The target was the ribosomal protein S18 acetylase RimI, from Bacilli.

Target sequence: MNMRACMESDLEVCSDIFVNVFCEEPWNEAWTPETALKYLKDYYHTPGFTGILAAENQDIIGFIFGVKRRWWSGDEFFINEMCVRSDKQSKGVGKQLMHYLLKTTDAETISLLTDRGLPAETFYKRNGFNEIERLMFLSREV

Starting antibody Fv, with the heavy and light chains each numbered sequentially: VH: QVQLVQSGAEVKKPGASVKVSCKASGYTFTDFAIHWVRQAPGQGLEWMGYIKPKDGGTKYNEKFKGKATMTSDTSASTAYMELSSLRSDDTAVYYCARGTEGDPNYFHYWGQGTTVTVSS VL: DIVMTQSPSTLSASVGDRVTITCKASQSVDDFLAWYQQKPGKAPKLLISDASTLESGVPSRFSGSGSGTEFTLTISSLQPDDFATYFCQQRNKRRLTFGQGTKLEIK

Predicted structure:
Amino acid sequence: MNMRACMESDLEVCSDIFVNVFCEEPWNEAWTPETALKYLKDYYHTPGFTGILAAENQDIIGFIFGVKRRWWSGDEFFINEMCVRSDKQSKGVGKQLMHYLLKTTDAETISLLTDRGLPAETFYKRNGFNEIERLMFLSREV
Amino acid sequence: QVQLVQSGAEVKKPGASVKVSCKASGYTFTDFAIHWVRQAPGQGLEWMGYIKPKDGGTKYNEKFKGKATMTSDTSASTAYMELSSLRSDDTAVYYCARGTEGDPNYFHYWGQGTTVTVSS
Amino acid sequence: DIVMTQSPSTLSASVGDRVTITCKASQSVDDFLAWYQQKPGKAPKLLISDASTLESGVPSRFSGSGSGTEFTLTISSLQPDDFATYFCQQRNKRRLTFGQGTKLEIK
């Protein structure tokens, strides 16, 4: 297994993995290959984007996408999506992606949003993430 | 082959300044940060900071803020570290160092070192 | 800053001996620790990255172990070329720090 930077040509494969993972339990999201690809391309073209791929024999098996922000107190990397191909889950791929990100980023902090009570929460906490209790994630319909 | 070649030894009086150079070859200079590490006589290694030649971004060990200034000249593939208001305890060997893409903060490549001696 | 404390400060050993050098961090550095070898008048040489990953071209008699706050460098059978000073280095936080060094001398 090797880690490398994401190129735009990789996004079709990444979108297939994304659909297969997030259209299933527990997320049950209504992605199509077309909408997922557009979604990932929007992040790819966002200033400060960094994508890290995990590959086996040149087959992409997982990725982390995020965007660096130049915050006043130091650079911050926000993880937008993290995804491991369904047949490769629970085999240390996520930990290796996180380890590579931690080694290569020049950001002072890494942040993300994740659902309470799902496996990803446990994964991030095991990797040194702590909840920021003073912040709220708020939304409203328009 | 990656090489980092530093400027020669310097002897300075207290209050002076010195600018050490680190010329890089064998790779694309803007792809990697250049770190500076000092070693006082008979002592250990102390990280001073780095410069990213791509955008000129720097990070300093707090101990050296105001003492050290790190710059680069992309057209010359050269990083610089300037020490100001020299004191006798600035006497040390100063190294430039570089990591790899996968390991940017472990130092795979080192310059040969530049000895700076501050004496009255 | 994360303080890296090495022990012993000086170690006397003979060719063929097994030696162990310890590095202790004042707070967890996960596995983000390197070991360097330095000979007099020379720049340091990276031996081990990520606590246990042997760098290319480094002899297999060198090994590293540990995580969190305690780490060891082991040389399984000393060779004449191994008499040098050894430094650990953490990179878990924004500021890189080195141990004060362990000098390995011929007995």
């Amino acid at each position: 297994m090797n880690m490398r930077a994401c190129m735009e040509s990789d996004l079709e494969v990444c979108s297939d993995i994304f659909v297969n993972v997030f259209c299933e339990e527990p997320w049950n999201e209504a992605w199509t290959p077309e909408t997922a690809l557009k979604y990932l391309k929007d992040y790819y073209h966002t200033p400060g984007f960094t994508g890290i791929l995990a590959a086996e024999n040149q087959d992409i098996i997982g990725f982390i996408f995020g965007v660096k922000r130049r915050w006043w107190s130091g650079d911050e990397f926000f993880i937008n999506e993290m995804c491991v191909r369904s047949d490769k889950q629970s085999k240390g791929v996520g930990k290796q992606l996180m380890h590579y990100l931690l080694k290569t980023t020049d950001a002072e902090t890494i942040s993300l949003l994740t659902d309470r009570g799902l496996p990803a929460e446990t994964f991030y906490k095991r990797n040194g993430f702590n909840e920021i209790e003073r912040l709220m994630f708020l939304s409203r319909e328009v | 082959q990656v090489q980092l070649v530093q400027s020669g030894a310097e002897v300075k009086k207290p209050g002076a300044s010195v600018k050490v150079s680190c010329k890089a070859s064998g790779y694309t200079f803007t792809d990697f940060a250049i770190h500076w590490v000092r070693q006082a006589p008979g002592q250990g290694l102390e990280w001073m900071g780095y410069i990213k030649p791509k955008d000129g971004g720097t990070k300093y060990n707090e101990k050296f803020k105001g003492k050290a200034t790190m710059t680069s000249d992309t057209s010359a593939s050269t990083a610089y570290m300037e020490l100001s208001s020299l004191r006798s305890d600035d006497t040390a060997v100063y190294y430039c160092a570089r990591g790899t893409e996968g390991d940017p903060n472990y130092f795979h490549y080192w310059g040969q070192g530049t000895t700076v001696t501050v004496s009255s | 800053d994360i303080v890296m404390t090495q022990s012993p400060s000086t170690l006397s050993a003979s060719v063929g001996d097994r030696v162990t050098i310890t590095c202790k961090a004042s707070q967890s550095v996960d596995d983000f620790l390197a070991w360097y070898q330095q000979k007099p008048g020379k720049a340091p040489k990276l031996l081990i990255s990520d606590a246990s990953t042997l760098e290319s071209g480094v002899p297999s008699r060198f090994s590293g172990s540990g995580s969190g706050t305690e780490f060891t460098l082991t040389i399984s059978s000393l060779q004449p070329d191994d008499f040098a000073t050894y430094f650990c280095q953490q990179r878990n936080k924004r500021r890189l720090t080195f141990g004060q060094g362990t000098k390995l001398e011929i007995k």

All structures and binding changes were predicted by computation, and none was measured.

The first design, heavy N105->W, was predicted to leave the antibody less able to bind. In the starting design, which served as parent until improved upon, this CDR-H3 asparagine only grazed target K103. The variant could not be placed reliably, so difficulty fitting the bulky indole remained a conjecture.

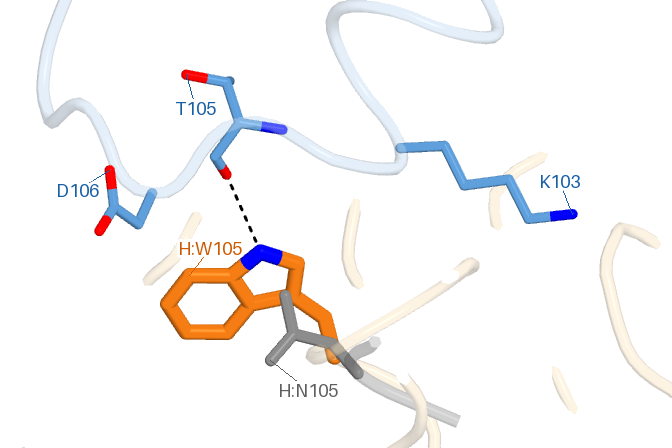
Heavy N105->W beside target K103, T105 and D106, with the old side chain gray, the new one orange and target residues blue. Here and below, any dashes link polar atoms that lie close in one sampled model; the discussion ignores those that don't recur across predictions.

Light S52->T was expected to show binding on par with the parent, and was not retained. Neither side chain made a lasting contact with the target from this CDR-L2 position, which probably left the added methyl group with little to affect.

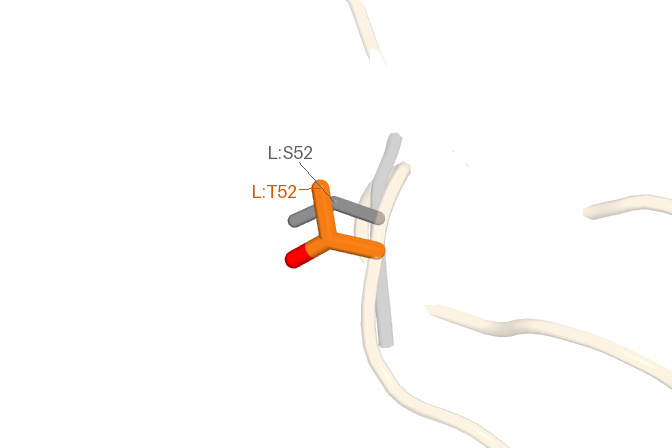
Light S52->T, with no target residue near enough to be drawn.

Computation placed light F32->S below the parent. The CDR-L1 phenylalanine had rested against H99, L102 and K103 on a target helix. No dependable complex emerged with serine, whose small polar side chain presumably could not cover that surface.

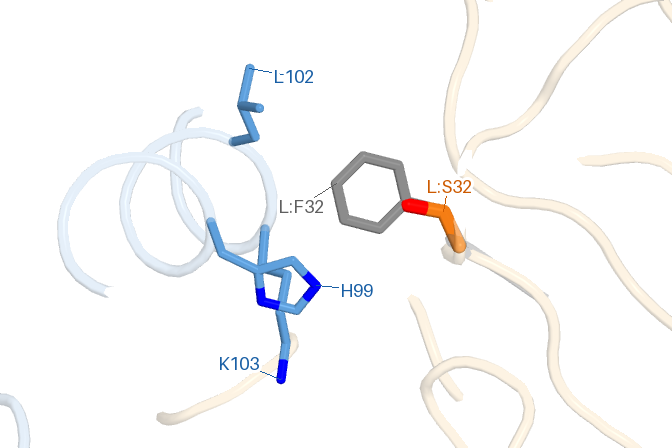
Light F32->S laid onto the parent's pose, with target H99, L102 and K103.

Heavy K59->N with light F32->Y was predicted to weaken binding. The first mutation removed a CDR-H2 lysine that had formed a salt bridge with target E108, and the second added a hydroxyl to the ring lying against the helix. The resulting geometry was uncertain, and either change could have been responsible.

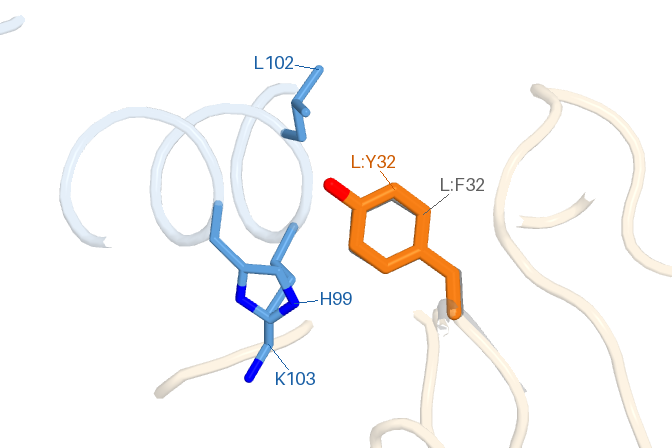
Light F32->Y superimposed on the parent's pose, near target H99, L102 and K103.

A design combining heavy K52->Y and heavy D103->Q was expected to bind more weakly than the parent. Heavy K52 in CDR-H2 had paired with target D106, while heavy D103 in CDR-H3 had both packed against target K103 and paired with its charge. Neutral replacements could preserve neither salt bridge, a plausible cause, although their own contacts were unresolved.

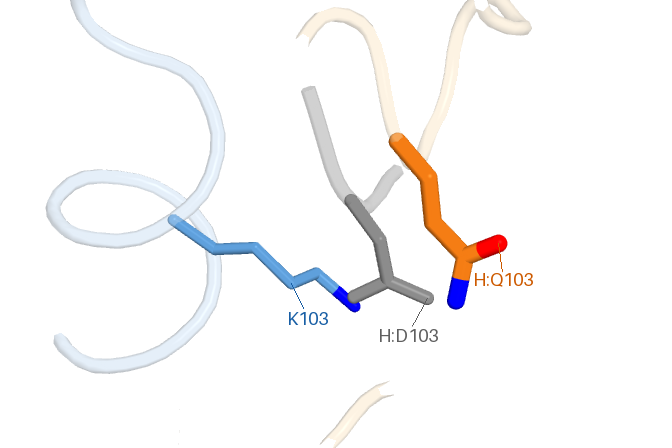
Heavy D103->Q beside target K103.

Modelling of heavy K59->N alone ranked it below the parent. The asparagine could not be positioned with confidence, but it lacked the reach and charge with which lysine had engaged target E108. This mutation could therefore have accounted for the earlier result with light F32->Y, leaving the tyrosine's own effect unknown.

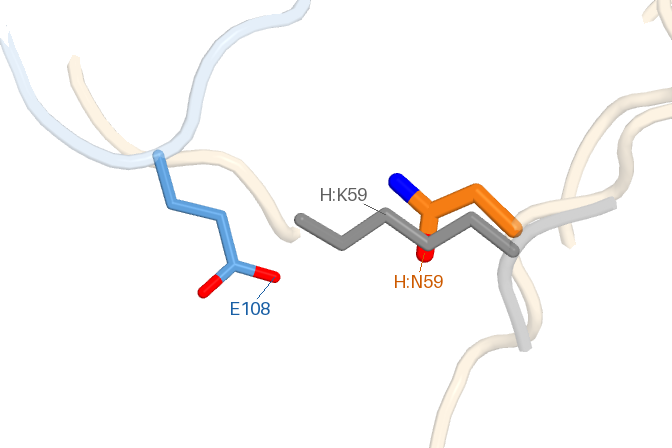
Heavy K59->N beside target E108.

Heavy G102->A with light D50->E left the antibody less able to bind, according to the prediction. The CDR-H3 glycine had brushed target Y100, K103 and T104. The CDR-L2 aspartate had lain against target H99 and K103, forming a salt bridge with the latter. Alanine restricts the backbone and glutamate carries its charge farther out, but without a trustworthy structure neither effect could be singled out.

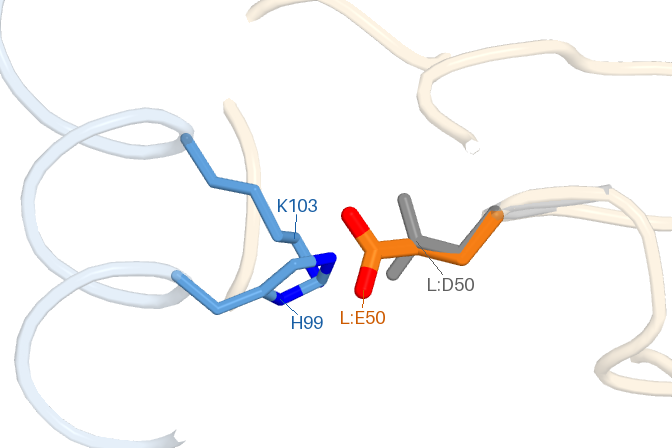
Light D50->E laid onto the parent's pose, with target H99 and K103.

Light F32->L was expected to show weaker binding than the parent. Leucine kept the hydrophobic character of the residue facing target H99, L102 and K103, yet gave no well-defined complex. Taken with the serine result, this suggested that the breadth and flatness of the ring mattered.

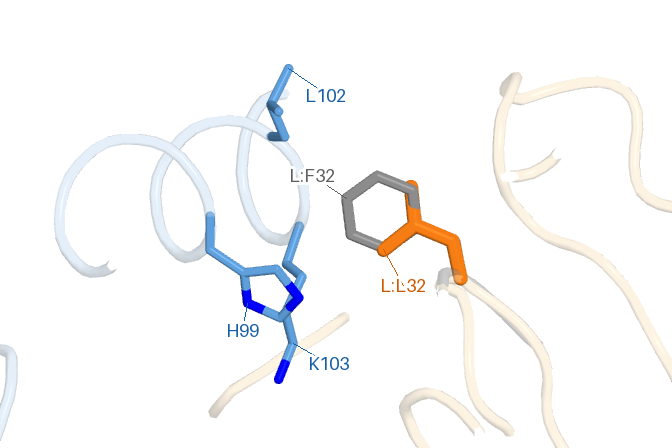
Light F32->L on the parent's pose, facing target H99, L102 and K103.

Computation put heavy N105->D with light F32->R beneath the parent. One mutation introduced an acid at a marginal contact with target K103. The other replaced the ring packed against that lysine with a flexible side chain of like charge. Lost packing and repulsion were both possible, though the variant's arrangement stayed unclear.

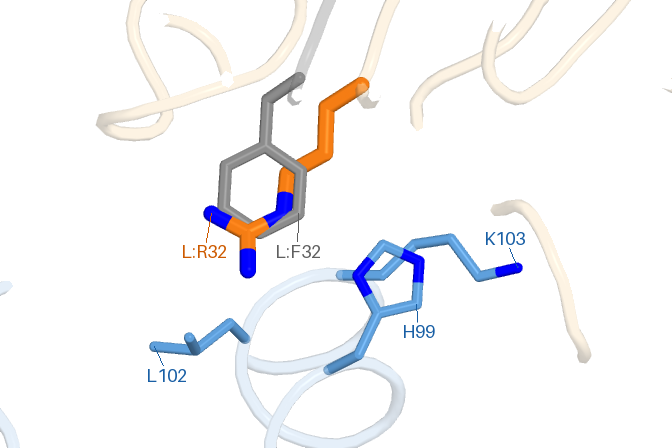
Light F32->R with target H99, L102 and K103.

Heavy D103->I with light F32->Y was predicted to reduce the antibody's ability to bind. Isoleucine could not maintain the aspartate's salt bridge to target K103, and tyrosine altered the ring touching the same lysine. No reliable placement was obtained, and the tyrosine's contribution was again entangled with the loss of a charge.

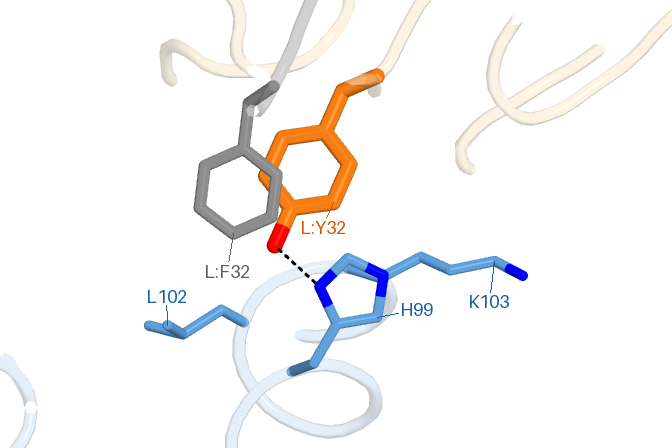
Light F32->Y with target H99, L102 and K103.

Light R91->M was expected to bind more strongly than the parent, and became the new parent. The CDR-L3 arginine had hydrogen-bonded to the backbone of target L102 and K103 and packed against K103, whereas methionine kept only the packing. The contacts alone did not explain the gain. Possibly, removing a positive charge beside the target lysine, along with the cost of stripping water from arginine, outweighed the lost hydrogen bonds.

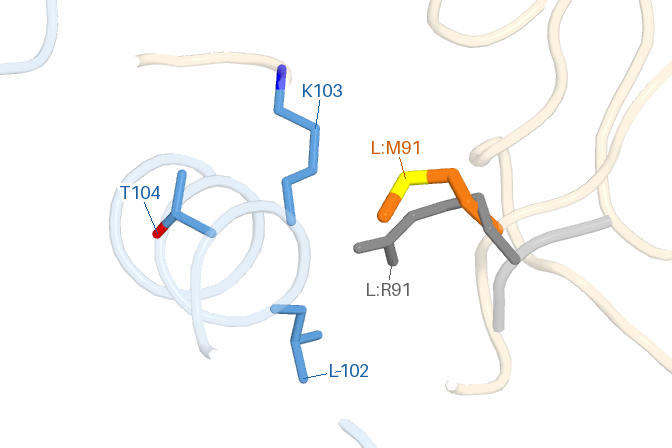
Light R91->M beside target L102, K103 and T104.

Modelling placed heavy Y50->F with light F32->G far below this new parent. The CDR-H2 tyrosine had made only glancing contact with target D106, while light F32 still spanned target H99, L102 and K103. Deleting that ring seemed the likelier cause, but the mutations were not separated and the complex was poorly defined.

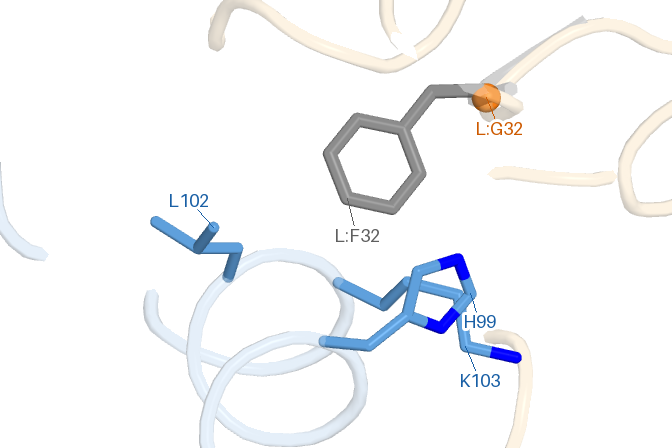
Light F32->G laid onto the parent's pose, with target H99, L102 and K103.

Heavy K52->N with light F32->D was predicted to leave the antibody much less able to bind. Heavy K52 had formed its salt bridge with target D106 while sitting near the like charge of target K68. Any relief of that repulsion was apparently outweighed by losing the bridge, exchanging the light-chain ring for a small acid, or both. The new contacts could not be established.

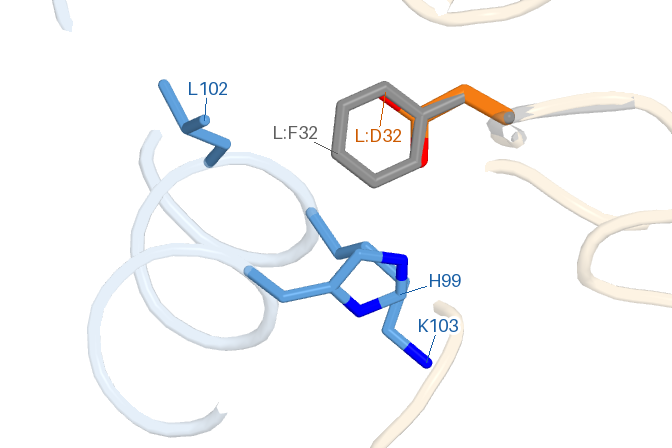
Light F32->D superimposed on the parent's pose, near target H99, L102 and K103.

Heavy Y50->N with light D31->Y was expected to bind less well than the parent. The asparagine made no steady contact where heavy Y50 had skimmed target D106. In CDR-L1, the new tyrosine hydrogen-bonded to and packed against target H99, as the aspartate had, but light D50 lost its packing against that histidine. Preserving contacts at a mutated position thus did not guarantee preserving those nearby.

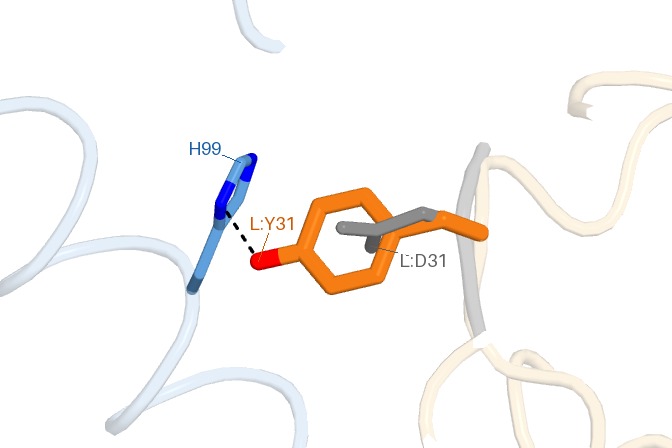
Light D31->Y beside target H99.

Computation ranked light D50->Q far below the parent. The aspartate had touched target H99 and K103 and formed a salt bridge with the lysine, while the longer, neutral glutamine yielded no convincing complex. Together with the earlier design containing glutamate, this suggested a need for negative charge and perhaps also for a short side chain.

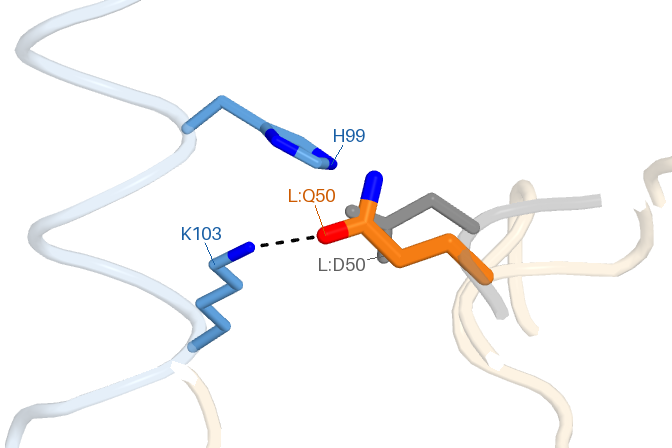
Light D50->Q with target H99 and K103.

Heavy G102->D with heavy N105->F was predicted to leave the antibody far better able to bind, and both mutations were carried forward. Two marginal CDR-H3 positions now engaged the target: the aspartate hydrogen-bonded to and lay against Y100, and the phenylalanine packed against D106. Relative to the parent, heavy D103 gained packing with target K103, and light K93 gained hydrogen bonds to the backbone of target L102 and T105. Heavy P104 lost its packing with target K103, as did light D50 with target H99 and K103.

The interface appeared to have resettled around a new hydrogen-bond acceptor and a new ring, and neither mutation could be credited alone. Tryptophan at heavy 105 may have fared differently because it was larger, or because it lacked the accompanying aspartate.

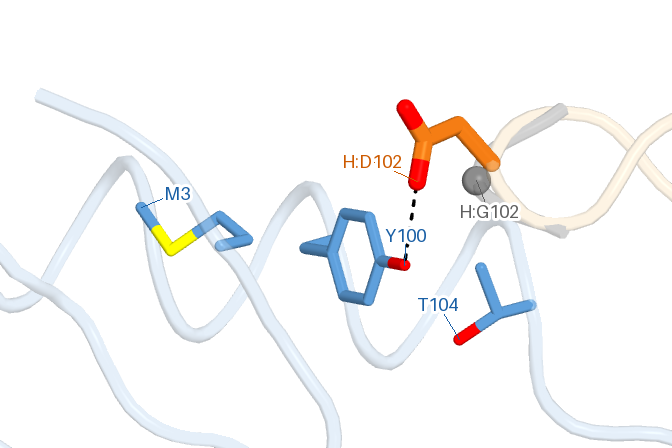
Heavy G102->D with target M3, Y100 and T104.

Heavy D103->Y with heavy F105->R was expected to bind far more weakly than the updated parent. The mutations removed both the acid paired with target K103 and the ring resting on target D106. Arginine might in principle have paired with D106, but no credible structure supported this, and a more positive loop may have been ill suited to the nearby target lysine.

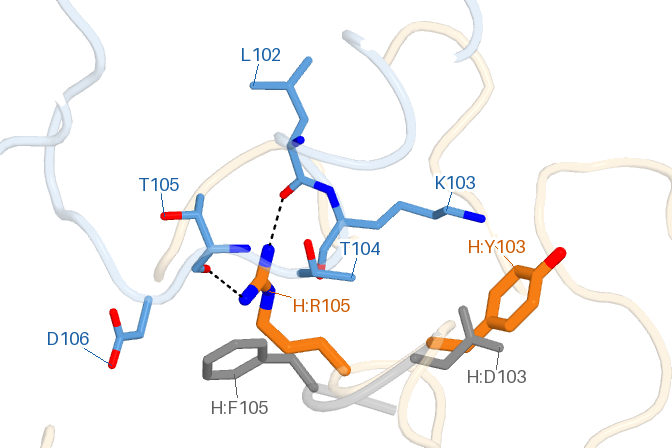
Heavy F105->R and heavy D103->Y with target L102, K103, T104, T105 and D106.

The best design overall carried light R91->M, heavy G102->D and heavy N105->F. It was predicted to bind far better than the starting antibody, and its interface was modelled with confidence.

Final sequence: VH: QVQLVQSGAEVKKPGASVKVSCKASGYTFTDFAIHWVRQAPGQGLEWMGYIKPKDGGTKYNEKFKGKATMTSDTSASTAYMELSSLRSDDTAVYYCARGTEDDPFYFHYWGQGTTVTVSS VL: DIVMTQSPSTLSASVGDRVTITCKASQSVDDFLAWYQQKPGKAPKLLISDASTLESGVPSRFSGSGSGTEFTLTISSLQPDDFATYFCQQMNKRRLTFGQGTKLEIK

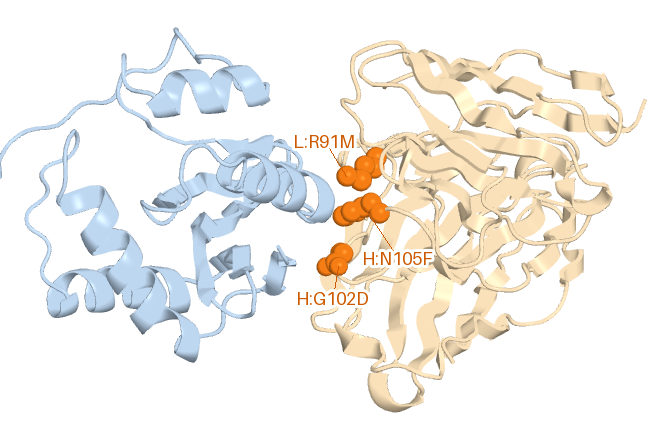
The whole final complex, with the target pale blue, the antibody pale orange and side chains differing from the start as orange spheres.

The predictions favored a binder that surrounded target K103 with acids and nonpolar surface. Aspartates at light 50 and heavy 103 supplied the salt bridges, methionine was preferred to arginine at light 91, and phenylalanine at light 32 covered target H99, L102 and K103. Along the same helix, light D31 and heavy D102 hydrogen-bonded to target H99 and Y100, respectively, and heavy P104 rested on target T104.

The adjoining target loop was best matched by lysines at heavy 52 and 59, opposite D106 and E108. Heavy F105, light K93 and light R94 added packing against target D106, A107 and E108, respectively, with light K93 also bonding to the target backbone. The predictions disfavored small, aliphatic or charged replacements for light F32, neutral replacements for the salt-bridging residues, and tryptophan alone at heavy 105. These preferences were clearest at light 32, 50 and 91 and heavy 59, where single mutations isolated an effect, while the case for heavy K52, D102, D103 and F105 rested on paired changes.